# Reshaping a nanobody against a Brevibacillus FeS cluster biogenesis protein

We begin with a nanobody that sets all three of its CDR loops against the target, an FeS cluster biogenesis domain-containing protein from Brevibacillus.

The target: MGKEAGNENMELSVKDAAHSELSKLSFPKDTALRIDVVMSGDCGCAFSVQLAVDELRKNDTLVYQNKIPFCIDLLTKRNLGEVLTIDYNPDQGFTLSSPEELFSDRLRIRTS

The starting nanobody: ELQLVESGGGLVQAGGSLTVSCAASGFTVSDYIMGWSRQAPGKERELVAGITFNGNINYADTVKGRFTISRDNAKNTLYLQMNSLKPEDTAMYYCARLSPSVLSSADSFKYWGQGTQVTVSG

Structure prediction before any mutation:
Amino acid sequence: MGKEAGNENMELSVKDAAHSELSKLSFPKDTALRIDVVMSGDCGCAFSVQLAVDELRKNDTLVYQNKIPFCIDLLTKRNLGEVLTIDYNPDQGFTLSSPEELFSDRLRIRTS
Amino acid sequence: ELQLVESGGGLVQAGGSLTVSCAASGFTVSDYIMGWSRQAPGKERELVAGITFNGNINYADTVKGRFTISRDNAKNTLYLQMNSLKPEDTAMYYCARLSPSVLSSADSFKYWGQGTQVTVSG
């Protein structure tokens, strides 16, 4: 069978520590872990990244990493880059980075 | 080549209004997180307004209610409309592409122009 539907130019690396934590999640039918940019609700922050279990949208890029489904929309991908790494630090939470920058080192997965 | 060119700065009296512009080339403004920062002599650069590719907007508390960020997608141009100007708004104003980084505002700026000077006399 071929790869995921949608865009094929996404490279996502999920480190072992992150995979172990993400394996604890359940992904209902037609959902994935969305990589997104959101307005920050916190004082002093303008915009931040988010990892959330979300329903797939028509034009999402869908990527599977060791049976975990990830999704990202076109403009989010354009702003974060096409090469992303997800890691996990038990003291702080998940990290999301590209080769050029660190987007966050304290992400939590949103499930609701 | 990516370029951001600010213009429209000048001298204005306190209480007055001024709009600065940022013409972008090499990329589509509406596809990126964009913003305005400013730096007064002897002070650190601060982000004053940002706008996402989804149209969400944030302002610094010091300018909220007085400044308006906008963009004209047909002209590939970002704007900052500044009303009720105060002497403390005097600064070099820079247009920038932003990144949603955890780090300080300096690390959030990927590209910026040479700036346009706004001087508020009062």

Numbering is sequential along each chain, with no antibody scheme. CDR1 meets a target helix, where the binder's Asp31 forms a salt bridge with Arg78. CDR2 covers a hydrophobic patch that includes target Val37, Met39 and Phe47. CDR3 tucks its Pro100 against target Ser48, Val49 and Leu80, then follows the strand from Glu101 to Ser104.

Every structure and outcome here is a computer prediction, and nothing is measured. We compare each mutant with the reference, the best design so far.

## 1. Position 107

We put asparagine in place of Asp107 in CDR3, and predicted binding is stronger. The aspartate only grazes target Glu101, and the asparagine has no steady partner, so new contacts do not explain the gain. Removing a negative charge near a glutamate may be what helps. This becomes the reference.

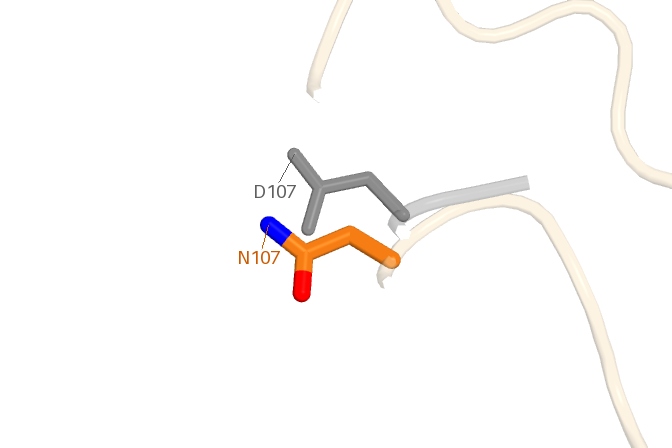
Asparagine in place of Asp107, with the old side chain gray and the new one orange; target residues, blue in close-ups, are too distant to appear here. Only one of the repeated predictions is pictured each time, with dashes for its possible hydrogen bonds; the description keeps to bonds found in a majority of the models.

## 2. Positions 31 and 101

With glutamine in place of Asp31 in CDR1 and arginine in place of Ser101 in CDR3, predicted affinity is lower. The salt bridge to target Arg78 becomes a hydrogen bond. Arg101 gains a salt bridge to target Glu101 but gives up serine's bond to the Leu102 backbone. The trade apparently does not pay, and we keep neither swap.

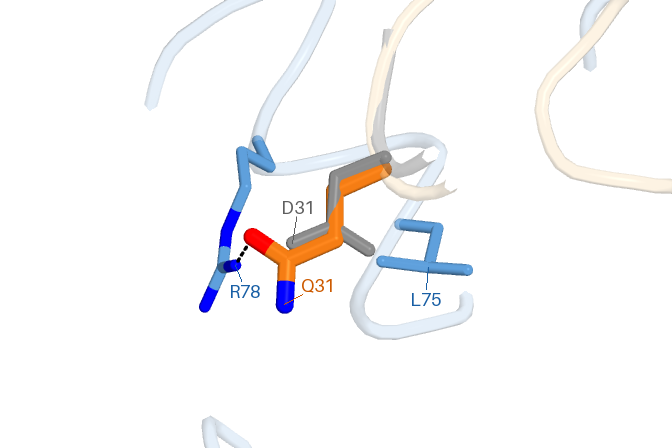
Glutamine in place of Asp31, beside target Leu75 and Arg78.

## 3. Positions 58 and 100

Now take methionine in place of Asn58 in CDR2 and tyrosine in place of Pro100 in CDR3. The modelled interface deteriorates sharply. Asn58 had bonded to the target's Ala46 backbone, and Pro100 had nestled among Ser48, Val49, Leu80 and Phe103. Tyrosine may be too large there, but the mutant cannot be placed reliably, so we have no new contacts to read.

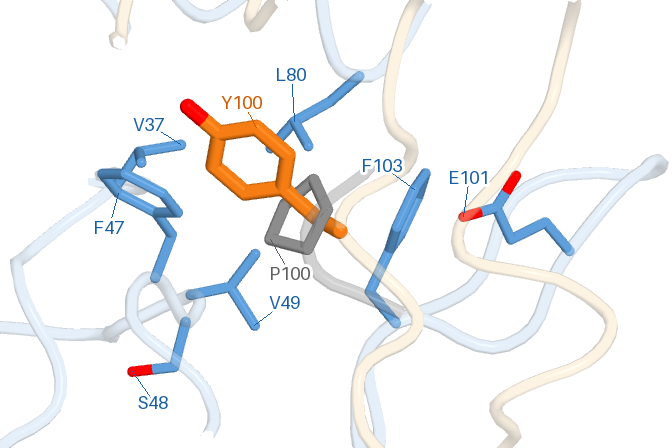
Tyrosine in place of Pro100, among target residues including Val49, Leu80 and Phe103.

## 4. Positions 33 and 57

Histidine in place of Ile33 in CDR1, with valine in place of Ile57 in CDR2, makes predicted binding far weaker. Again, no trustworthy arrangement emerges. Ile33 had rested on target Val37 and Phe47, while Ile57 hardly reached Met39, so a polar ring on that hydrophobic patch is the likelier suspect.

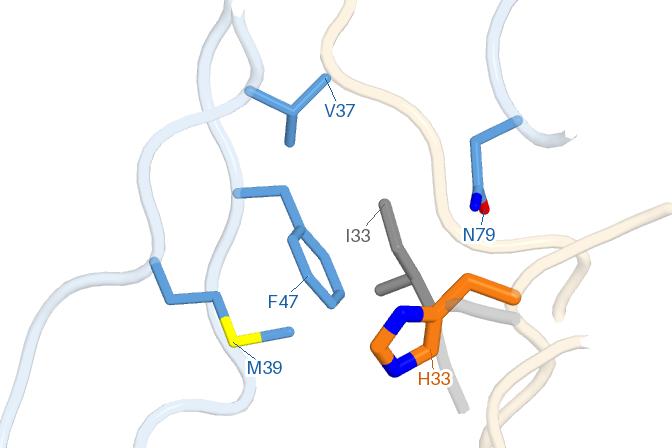
Histidine in place of Ile33, with target Val37, Met39, Phe47 and Asn79.

## 5. Positions 106 and 108

In CDR3 we try glycine in place of Ala106 and arginine in place of Ser108, and the modelled interface improves. Neither old residue had a stable contact. Arg108 now forms a salt bridge with target Glu101, and the binder's Ser101 settles against Phe103. The charge pair is a plausible cause, though glycine's flexibility may contribute. Both swaps carry forward.

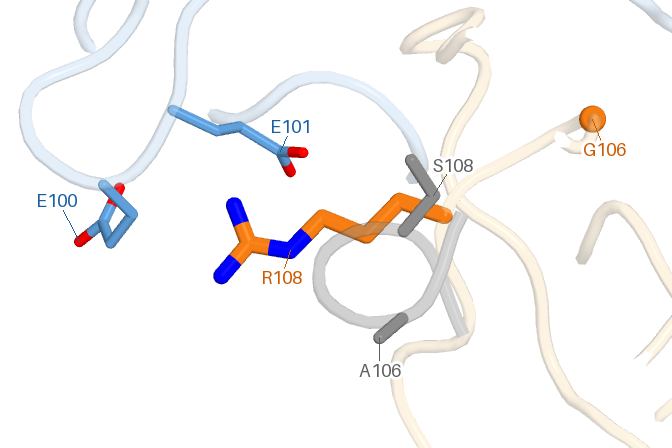
Arginine in place of Ser108 and glycine in place of Ala106, with target Glu100 and Glu101.

## 6. Positions 52 and 102

This mutant has aspartate in place of Thr52 in CDR2 and threonine in place of Val102 in CDR3. Predicted affinity is higher. Position 52 stays against target Phe47. Val102 had been lying on target Ala46 and Ser48; threonine, similar in shape but more polar, meets Cys43, Cys45 and Ser48 and pairs backbone to backbone with Phe103. That seating may explain the gain, but we cannot separate the swaps. Both join the reference.

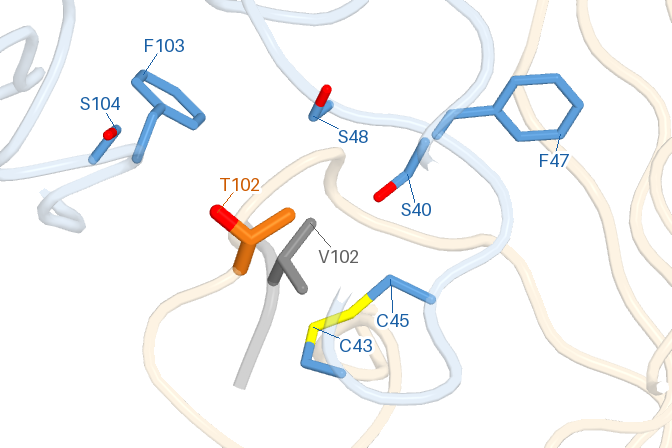
Threonine in place of Val102, with target residues including Cys43, Cys45, Ser48 and Phe103.

## 7. Positions 32 and 107

With leucine in place of Tyr32 in CDR1 and serine in place of Asn107, predicted binding is weaker. Leucine loses the ring's contact with target Arg78. In the current reference, Asn107 touches target Cys45 and bonds to the backbone of Ala46 and Phe47. The shorter serine does neither, and Arg108 loses its salt bridge too.

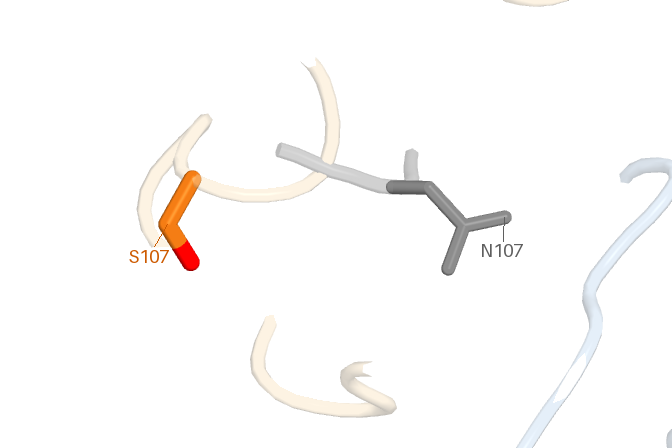
Serine in place of Asn107, with the old binder laid onto the new pose and no target residue near enough to draw.

## 8. Positions 58 and 102

What about alanine in place of both Asn58 and Thr102? The modelled interface deteriorates. Ala58 still touches target Met39 but cannot supply the amide's hydrogen bonds to the Ser40 and Ala46 backbone. Ala102 loses both target cysteines and the pairing with Phe103. Either loss could matter.

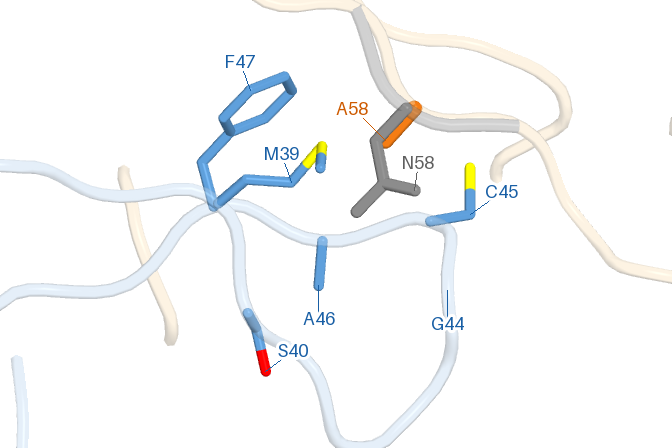
Alanine in place of Asn58, with target residues including Met39, Ser40 and Ala46.

## 9. Positions 99 and 102

Lysine in place of Ser99 and tyrosine in place of Thr102, both in CDR3, leave predicted affinity far lower. You might expect lysine to form a salt bridge with target Glu101, but it only leans on it, and serine's hydrogen bond is gone. Tyrosine keeps the backbone pairing yet leaves the cysteines for target Ser104 and Arg106. The added bulk seems to unsettle the loop.

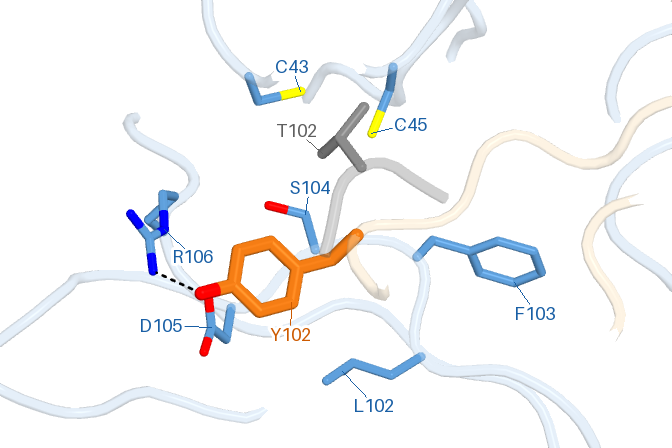
Tyrosine in place of Thr102, with target Cys43, Cys45 and Leu102 through Arg106.

## 10. Positions 58 and 107

We pair alanine in place of Asn58 with glycine in place of Asn107, and predicted binding is weaker. Ala58 finds target Cys45 and Phe47, while Gly107 holds nothing steadily. Both amides' bonds to the target backbone disappear, and a methyl group's packing apparently cannot compensate.

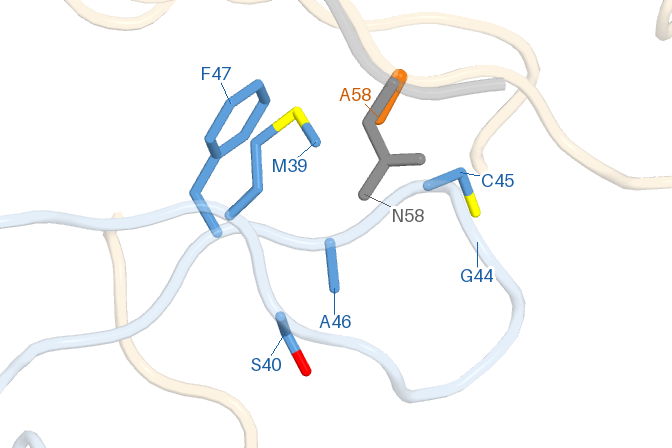
Alanine in place of Asn58, with target residues including Cys45, Ala46 and Phe47.

## 11. Positions 102 and 107

With valine in place of Thr102 and glycine in place of Asn107, the modelled interface deteriorates. Valine preserves the pairing with target Phe103 but shifts from the cysteines to Ser104, and glycine drops the asparagine's contacts. Both positions let go of the cysteine-bearing loop, which probably accounts for the result.

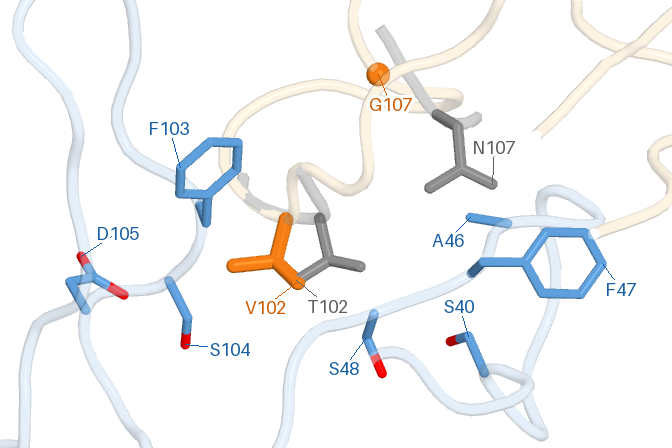
Valine in place of Thr102 and glycine in place of Asn107, with target residues including Ala46, Phe47, Phe103 and Ser104.

## 12. Positions 100 and 107

Next comes leucine in place of Pro100, with aspartate in place of Asn107. Predicted binding is much weaker. Leucine reaches target Phe47 but loses Ser48, Val49 and Leu80, suggesting that proline's compact shape matters beyond its hydrophobicity. Aspartate, already disfavored in mutant 1, makes no lasting contact.

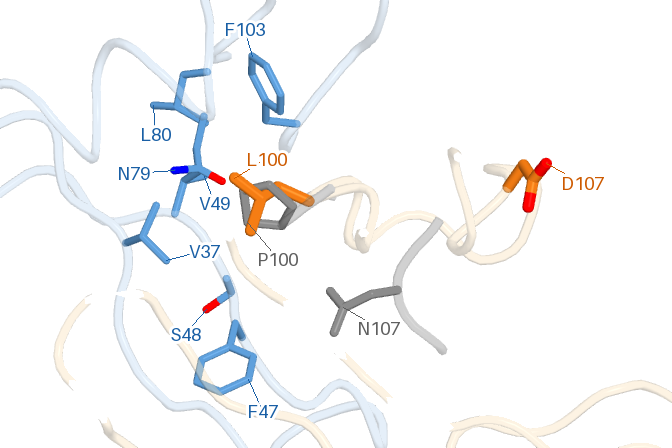
Leucine in place of Pro100 and aspartate in place of Asn107, with target residues including Val37, Phe47 and Phe103.

## 13. Positions 50 and 57

In CDR2, alanine in place of Gly50 and proline in place of Ile57 give lower predicted affinity. Alanine gains contact with target Phe47, while proline stays peripheral. But the binder's Ile33 loses its packing against Val37 and Asn79, and its Asn56 leaves Met39. Either swap may nudge these neighbors out of position.

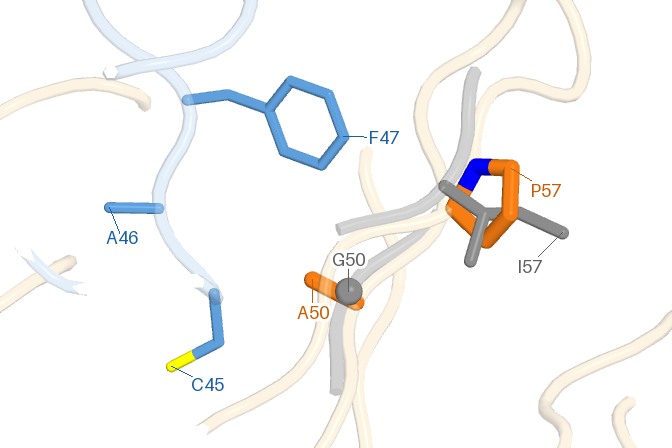
Alanine in place of Gly50 and proline in place of Ile57, with target Cys45, Ala46 and Phe47.

## 14. Positions 50 and 99

Put threonine in place of both Gly50 and Ser99, and the modelled interface deteriorates greatly. Thr50 presses on target Cys45 and Phe47, but Ile33 loses the same packing as in mutant 13. Thr99 also lacks serine's hydrogen bond to target Glu101. There may be little room to spare at either site.

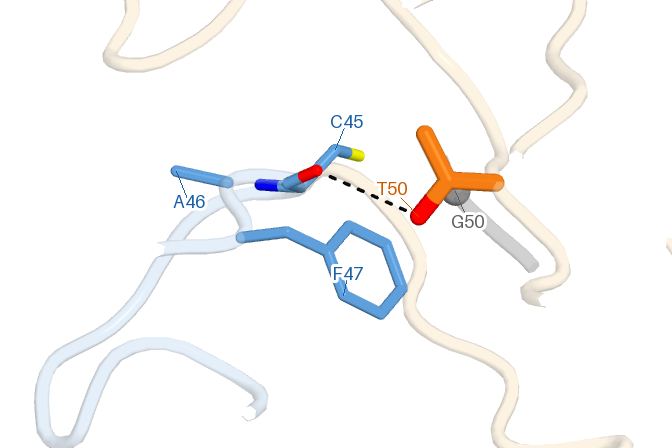
Threonine in place of Gly50, with target Cys45, Ala46 and Phe47.

## 15. Positions 52 and 99

Here we have glutamate in place of Asp52 and asparagine in place of Ser99, and predicted binding is weaker. Both keep their target partners, Phe47 and Glu101 respectively. The cost may be indirect: the binder's Arg108 loses its salt bridge, and Asn107 its bond to the Phe47 backbone.

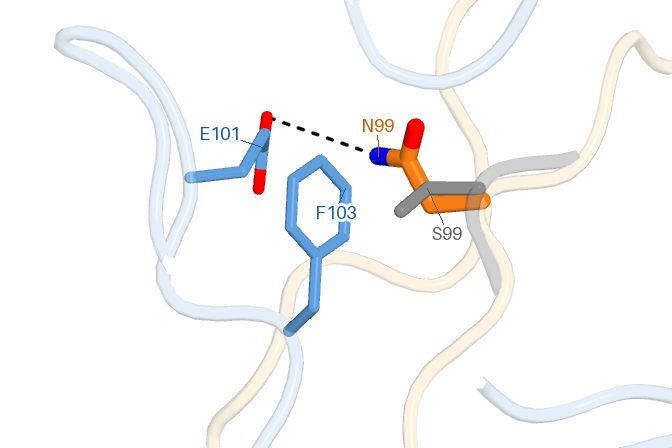
Asparagine in place of Ser99, with target Glu101 and Phe103.

## 16. Positions 102 and 106

With isoleucine in place of both Thr102 and Gly106, predicted affinity is lower. Ile102 leaves the cysteines to lie along target Leu102 through Asp105. Ile106 loses the backbone hydrogen bond that glycine makes to target Cys43 in the reference. Extra contact with the strand seems a poor substitute for holding the loop.

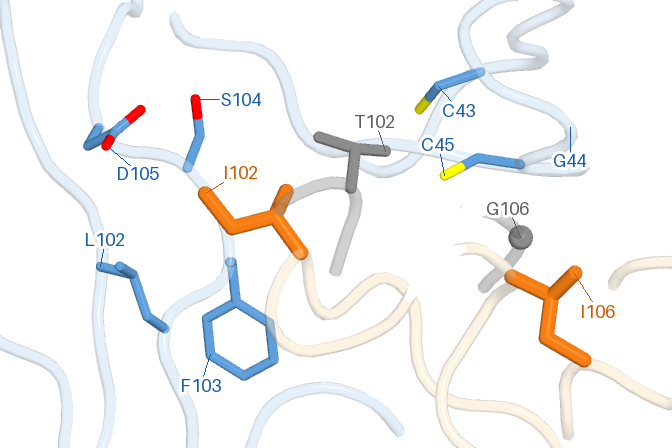
Isoleucine in place of Thr102 and Gly106, with target Cys43 through Cys45 and Leu102 through Asp105.

## What this target wants

The best design is mutant 6, which carries Asp52, Thr102, Gly106, Asn107 and Arg108. Its predicted binding is far stronger than the starting design's, and its interface is modelled with confidence.

Its sequence: ELQLVESGGGLVQAGGSLTVSCAASGFTVSDYIMGWSRQAPGKERELVAGIDFNGNINYADTVKGRFTISRDNAKNTLYLQMNSLKPEDTAMYYCARLSPSTLSSGNRFKYWGQGTQVTVSG

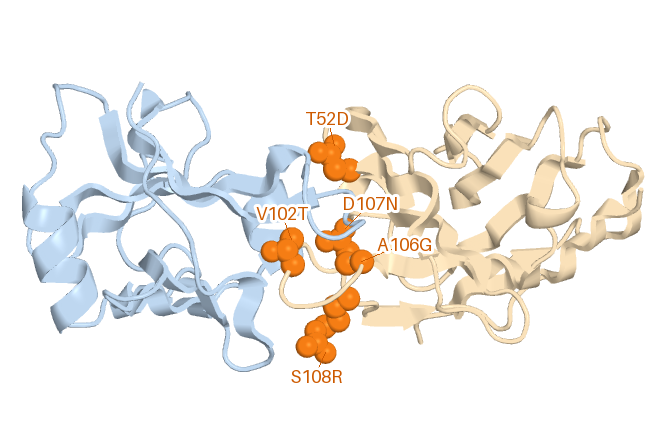
The whole final complex, with the target pale blue, the binder pale orange and side chains that differ from the start as orange spheres.

The predictions favor a hydrophobic center, with the binder's Ile33, Phe53 and compact Pro100 covering target Val37, Phe47 and Leu80 between them. Around it, they favor complementary charges: Asp31 for target Arg78, and Arg108, alongside a small, hydrogen-bonding Ser99, for target Glu101.

They also favor holding the target's cysteine-bearing loop. Binder asparagines at 58 and 107 bond to its backbone, as does Gly106, while Thr102 links that loop to the target's Phe103 strand.

Most swaps come in pairs, so advice on single positions is an inference. With that caution, the predictions favor avoiding extra bulk at binder positions 50, 99 and 100, a polar ring at 33, a negative charge at 107, and replacements at 58, 102, 106 or 107 that give up those contacts with the loop.